Biochemist: What surface of the target, a T9SS type A sorting domain-containing protein from a Rhodothermales bacterium, does this nanobody cover?

The target sequence is MPVRTLALVCLVVLASCDTADLQNDFLEEARRAPSGVTVTNANGAIISVDDDDWRTAPLFTGKVIVEPAYPNPVSGGLVTLPIRILQFDDVTGGLFVRAFNGSNQLITLAEALDTSSPGVYTISINPGLLSAVGLHRLFLQDFLGEIVSYGDLRIE

The starting nanobody is QVQLVESGGGLVQAGGTLKLSCAASGSISSFNLLAWYRQAPGKQRELVASITSGGFTLYADSVKGRFTISKDNAENTLYLRMNSLKPEDTAVYYCKAKRRVGASYENYWGQGTQVTVSS

Backbone model:
Amino acid sequence: MPVRTLALVCLVVLASCDTADLQNDFLEEARRAPSGVTVTNANGAIISVDDDDWRTAPLFTGKVIVEPAYPNPVSGGLVTLPIRILQFDDVTGGLFVRAFNGSNQLITLAEALDTSSPGVYTISINPGLLSAVGLHRLFLQDFLGEIVSYGDLRIE
Amino acid sequence: QVQLVESGGGLVQAGGTLKLSCAASGSISSFNLLAWYRQAPGKQRELVASITSGGFTLYADSVKGRFTISKDNAENTLYLRMNSLKPEDTAVYYCKAKRRVGASYENYWGQGTQVTVSS
Repeated sequence: MPVRTLALVCLVVLASCDTADLQNDFLEEARRAPSGVTVTNANGAIISVDDDDWRTAPLFTGKVIVEPAYPNPVSGGLVTLPIRILQFDDVTGGLFVRAFNGSNQLITLAEALDTSSPGVYTISINPGLLSAVGLHRLFLQDFLGEIVSYGDLRIE
Repeated sequence: QVQLVESGGGLVQAGGTLKLSCAASGSISSFNLLAWYRQAPGKQRELVASITSGGFTLYADSVKGRFTISKDNAENTLYLRMNSLKPEDTAVYYCKAKRRVGASYENYWGQGTQVTVSS
């Protein structure tokens, strides 16, 4: 095991070395307006990277890996969000993709409910549910609404 | 530290009913999620049902309409009522509790109780 992963000691459980601060910083970044996309083609190949996209929140480090959504930009059709869950029970109660619509309401675009096992999951997102072209921030959230990751999608 | 102890398992014929209980040694109202999992021989452990502190429930497709999860905060007990049991429900059933503490989740598991459904 993860001797270095906060196996310290500094009460890795509660007062672990700035984990709470890292989580709060991640959440502040997630709340900002969309800034750019990681550009991908229809096969998932990365063309250019926006460093802020699809990073894993500190609360889920070592548990979930999110790959860039594709295609991005999207013009018609579905968007695929690839996710790897690393160990049994790393994600309980499902994963949910959400975004704010034009009325500033957080709506659910897609979900994966059976996430108790490790493995690769793909979530299919229908951008049509947003009903607007342009740049949208998508949130991947757990059953409590905790942000697992976020990234920006350009709808054309 | 919270201990979870399951009871109520046993042998039952197909079509029958069982009610599982999970007694906690401490307050269950402190947990954000309580759940039942099961593991059949040769299979991976899987979620059966969960209930949040606010009462929102989630069920695996294989048990929807047949199983009901509930909790009693005063008795610190989680329940699973299982109706219309099938042989494929045969498994060890585990109680689980999860709560957010700071920037981490605490997870507690019971020891499991065997449910066997004969055809």

Structural biologist: Mostly loops, where the target's Phe88, Leu113, Phe143 and Leu144 lie among the acidic Asp89, Asp142 and Glu146. Numbering runs sequentially along each chain, without an antibody scheme. All structures and binding effects here come from computation, not measurement.

Biochemist: With that nanobody as the reference, what happens with Leu33 to Met in CDR1 and Tyr105 to Met in CDR3?

Structural biologist: Predicted binding is much weaker. Leu33 lies against the target's Thr92 and Phe143, while Tyr105 touches its Leu59 and Leu144 and hydrogen-bonds to Asp142. Methionine cannot donate that bond, but the mutant has no reliable pose, and either replacement could be responsible.

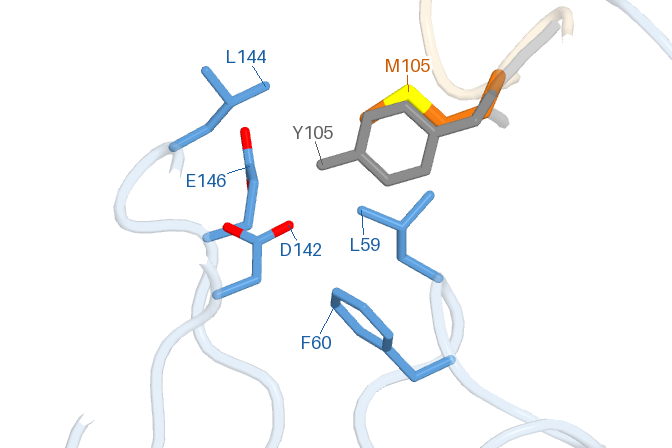
Tyr105 to Met near Asp142 and Leu144, with the old side chain gray, the new one orange and target residues blue. Only one of the repeated predictions is pictured each time, with dashes for its possible hydrogen bonds; the text counts only contacts that most of the models share.

Biochemist: What about Leu58 to His in CDR2, with Tyr105 to Gly?

Structural biologist: The pair is predicted to be very harmful. Histidine brings polarity to where Leu58 meets the target's Gly93 and Leu113, and glycine removes the tyrosine side chain altogether. The complex is too uncertain to trace new contacts.

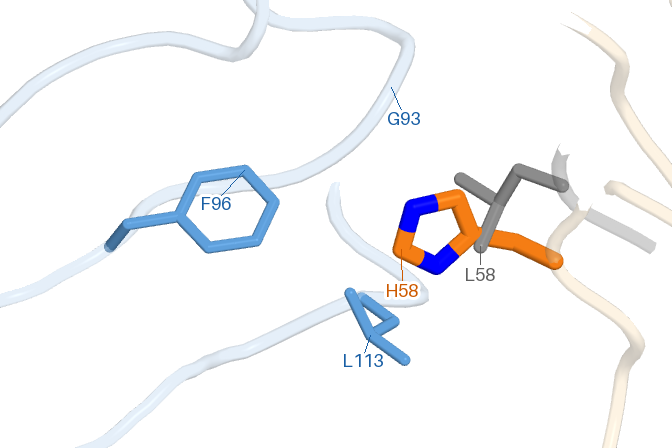
Leu58 to His near the target's Gly93 and Leu113.

Biochemist: And Arg100 to Pro in CDR3?

Structural biologist: Predicted binding is far weaker, and no convincing pose emerges. Proline cannot make the arginine's salt bridge to the target's Glu146, and it may also distort the loop.

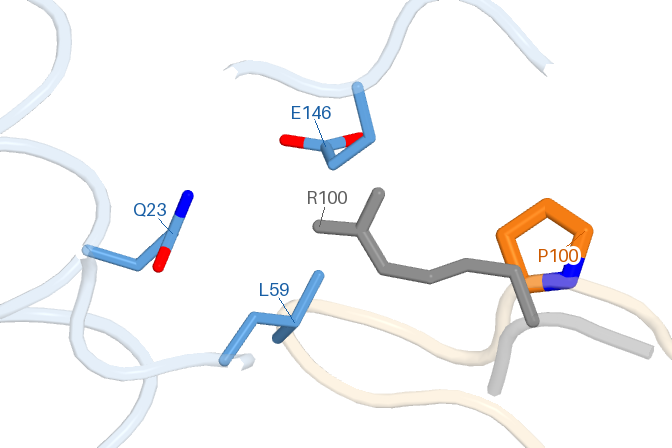
Arg100 to Pro near the target's Leu59 and Glu146.

Biochemist: How do Thr52 to Tyr and Leu58 to Tyr, both in CDR2, fare?

Structural biologist: Predicted binding is much stronger, making this mutant the reference. Tyr52 keeps threonine's contact with the target's Phe143, and also rests on Gly93 and hydrogen-bonds to its backbone. Tyr58 keeps the target's Leu113 and trades Gly93 for Asp114. The larger rings probably cover these loops better, though their contributions cannot be separated. Contacts shift elsewhere too: the nanobody's Leu47 reaches the target's Asp114, while framework Tyr37 loses its hydrogen bond to Asp89.

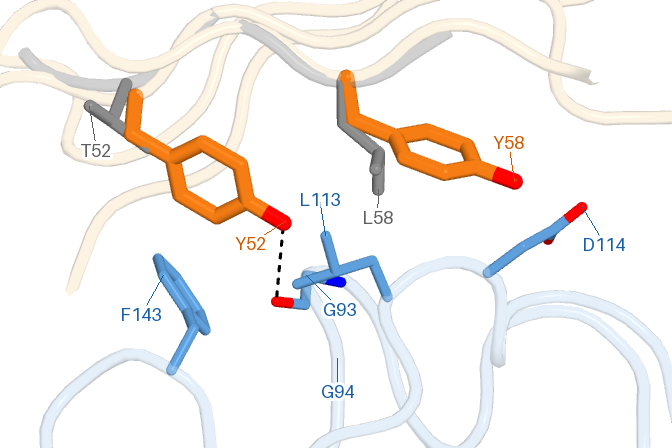
Thr52 to Tyr and Leu58 to Tyr with the target's Gly93, Leu113, Asp114 and Phe143.

Biochemist: What does Tyr58 to Phe do from there?

Structural biologist: It is predicted to be very harmful. Only a hydroxyl is removed, and both rings sit against the target's Leu113 and Asp114, so the contacts leave this unexplained.

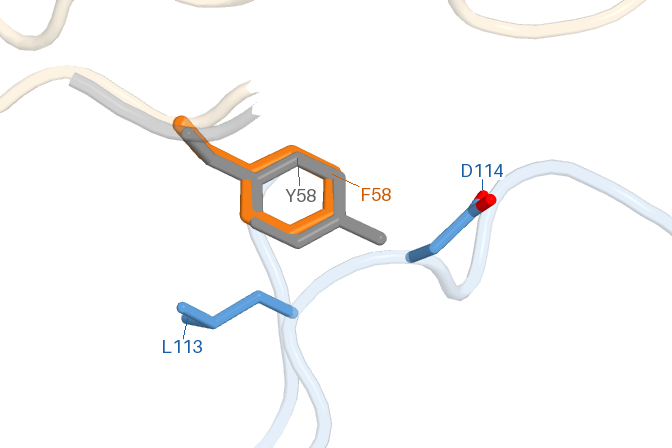
Tyr58 to Phe beside the target's Leu113 and Asp114.

Biochemist: And Leu33 to Ser with Lys98 to Tyr in CDR3?

Structural biologist: Together they give far weaker predicted binding. Both original residues touch the target's Thr92 and Phe143, and Leu33 now meets Gly93 too. Serine may be too small or tyrosine too bulky, but the mutant's placement is too uncertain to tell.

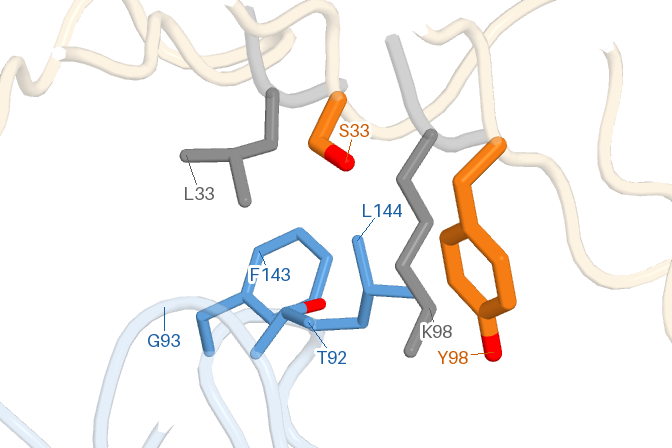
Leu33 to Ser and Lys98 to Tyr near the target's Thr92, Gly93 and Phe143.

Biochemist: What about Leu33 to Phe?

Structural biologist: That is predicted to be helpful, and the mutant becomes the reference. Phenylalanine meets the same target residues, Thr92, Gly93 and Phe143, so I infer that a broad, flat ring fits them better. The gain comes despite the nanobody's Tyr37 and Lys96 losing some packing.

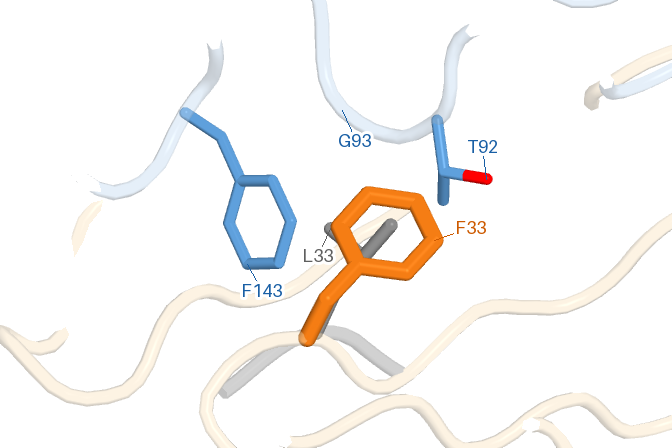
Leu33 to Phe against the target's Thr92, Gly93 and Phe143.

Biochemist: How about Tyr58 to Arg with Tyr105 to Ser?

Structural biologist: Predicted binding is much weaker, without a dependable pose. Position 58 loses its ring against the target's Leu113 and Asp114, and serine is probably too short to reach Asp142 and Leu144 as Tyr105 does. Either loss could matter.

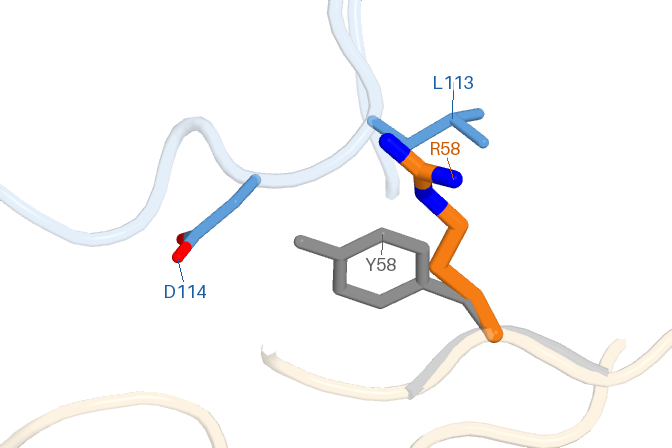
Tyr58 to Arg near the target's Leu113 and Asp114.

Biochemist: And Asn32 to Val in CDR1, with Arg100 to Lys?

Structural biologist: This combination is predicted to be very harmful. Asn32 lies against the target's Phe143 and Leu144, and Arg100 touches Leu144 while pairing with Glu146. Valine branches near the backbone, and lysine keeps the charge but lacks arginine's flat, hydrogen-bonding tip. With no trustworthy pose, the cause stays open.

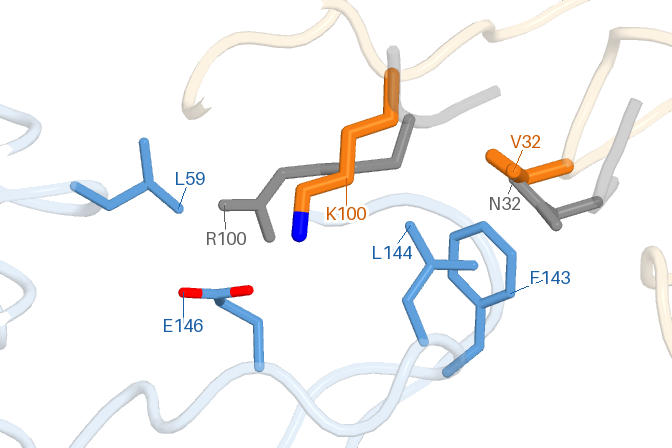
Asn32 to Val and Arg100 to Lys near the target's Phe143, Leu144 and Glu146.

Biochemist: What of Phe56 to Ile in CDR2?

Structural biologist: Predicted binding is weaker. Phe56 leans on the target's Leu113, whereas isoleucine makes no lasting contact. Both are hydrophobic, so reach or shape probably matters.

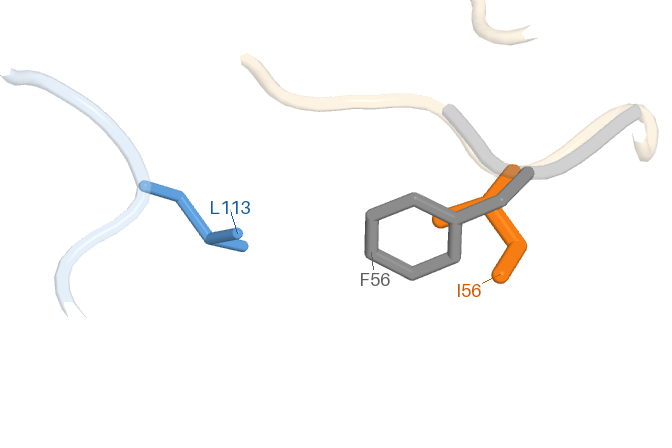
Phe56 to Ile beside the target's Leu113.

Biochemist: What does Tyr105 to Lys do alone?

Structural biologist: It makes predicted binding far weaker, with no reliable pose. Lysine could in principle pair with the target's Asp142, but charge seems no substitute for a ring that holds a hydroxyl there while touching Leu144.

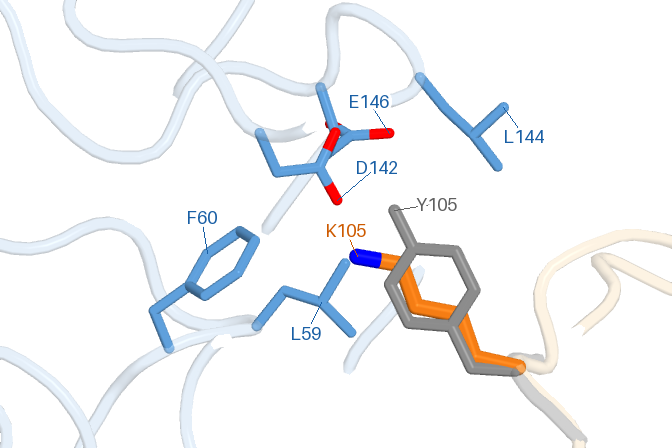
Tyr105 to Lys near the target's Asp142, Leu144 and Glu146.

Biochemist: And Asn32 to Gln with Lys98 to Leu?

Structural biologist: Predicted binding is stronger, so both carry forward into the reference. Gln32 keeps the contacts with the target's Phe143 and Leu144. Leu98 gives up lysine's hydrogen bond to the target's Thr92 but still nestles against Thr92 and Phe143. A longer amide or an uncharged side chain may suit this hydrophobic patch, but neither is tested alone.

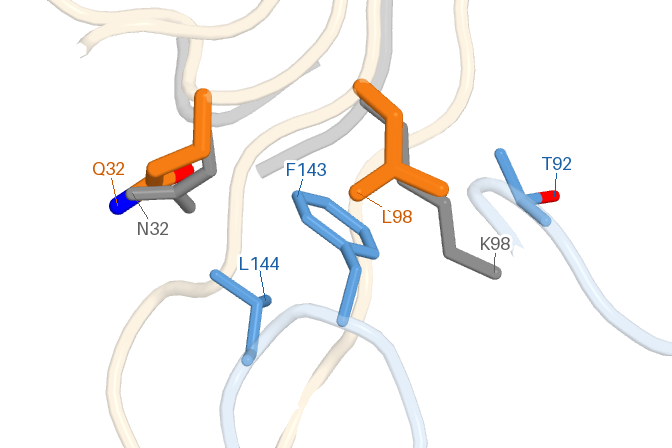
Asn32 to Gln and Lys98 to Leu with the target's Thr92, Phe143 and Leu144.

Biochemist: What happens with Phe33 to Leu and Tyr105 to Asn?

Structural biologist: They are predicted to be very harmful together. Leu33 only grazes the target's Gly93 and loses Thr92 and Phe143, while Asn105 drops the hydrogen bond to Asp142. The nanobody's Arg100 gains a salt bridge to that aspartate, apparently without compensating.

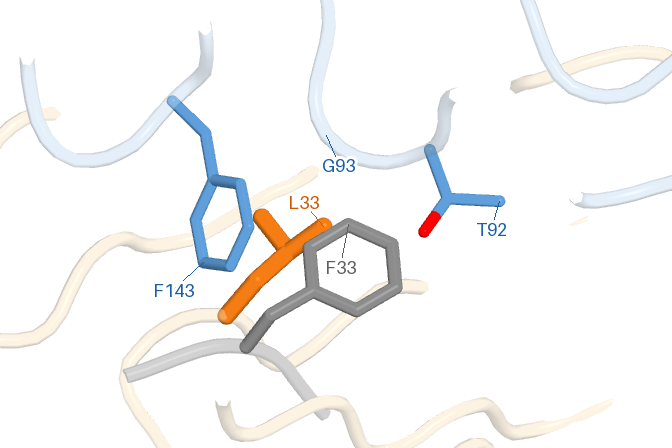
Phe33 to Leu near the target's Thr92, Gly93 and Phe143.

Biochemist: And Lys96 to Glu in CDR3?

Structural biologist: Predicted binding is much weaker, and the pose becomes uncertain. Lys96 forms a salt bridge with the target's Asp89 and a hydrogen bond with Thr92. Reversing the charge probably turns attraction into repulsion.

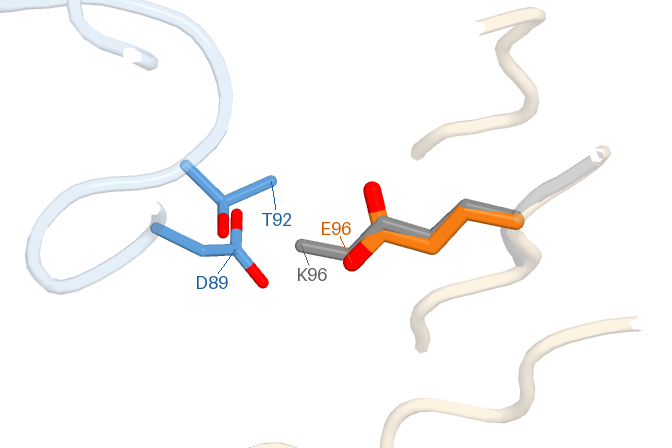
Lys96 to Glu near the target's Asp89 and Thr92.

Biochemist: How about Phe33 to Leu with Tyr105 to Ser?

Structural biologist: Far weaker binding is predicted. Here Leu33 keeps the target's Thr92 and Phe143 but loses Gly93, and Ser105 makes no persistent contact. The nanobody's Arg100 switches its salt bridge from the target's Glu146 to Asp142, so the effects spread beyond the replaced residues.

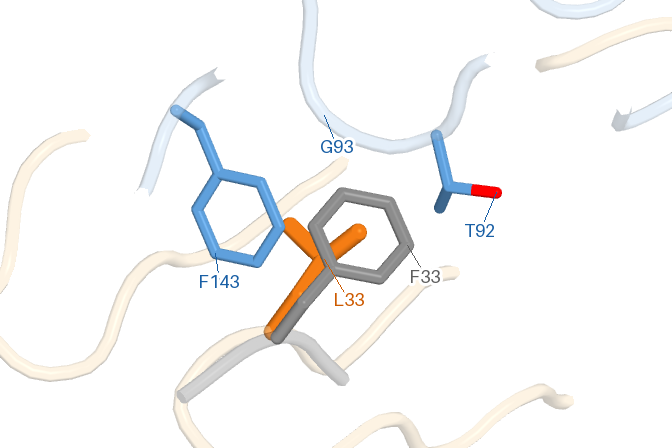
Phe33 to Leu beside the target's Thr92, Gly93 and Phe143.

Biochemist: And Phe33 to Met?

Structural biologist: The replacement is predicted to be very harmful. Methionine still touches the target's Thr92 and Phe143 but misses Gly93. Like leucine, it probably covers this patch less well than a ring.

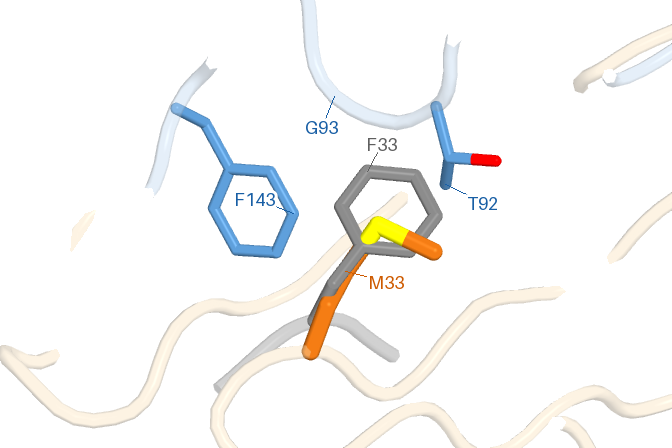
Phe33 to Met against the target's Thr92, Gly93 and Phe143.

Biochemist: Which design comes out best overall?

Structural biologist: The one carrying Gln32, Phe33, Tyr52, Tyr58 and Leu98. Its predicted binding is much stronger than the starting nanobody's, and its interface is modelled with confidence.

Its sequence is QVQLVESGGGLVQAGGTLKLSCAASGSISSFQFLAWYRQAPGKQRELVASIYSGGFTYYADSVKGRFTISKDNAENTLYLRMNSLKPEDTAVYYCKALRRVGASYENYWGQGTQVTVSS

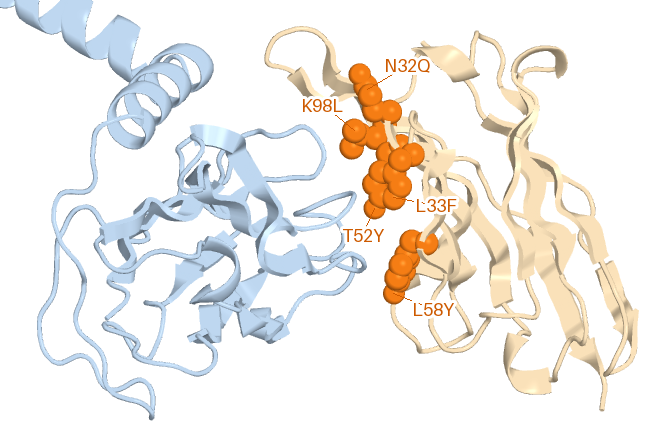
The final complex, with the target pale blue, the nanobody pale orange and side chains that differ from the start as orange spheres.

Biochemist: So what does this target want from a binder?

Structural biologist: The predictions favor aromatic rings over its loops: nanobody Phe33 and Tyr52 on the target's Gly93 and Phe143, and Phe56 and Tyr58 on its Leu113. Gln32 and Leu98, favored as a pair, also adjoin the target's Phe143. Framework Tyr37, Arg45 and Trp109 cover its Phe88, though none is varied.

For the target's acidic residues, the predictions favor nanobody Lys96 facing Asp89, Arg100 facing Glu146, and Tyr105 hydrogen-bonding to Asp142. They argue against an acid at 96, proline at 100, non-aromatic side chains at 33 or 56, and removing the hydroxyl at 58. Tyr105 looks best left alone: every mutant lacking it has much weaker predicted binding, although only lysine is tested there by itself.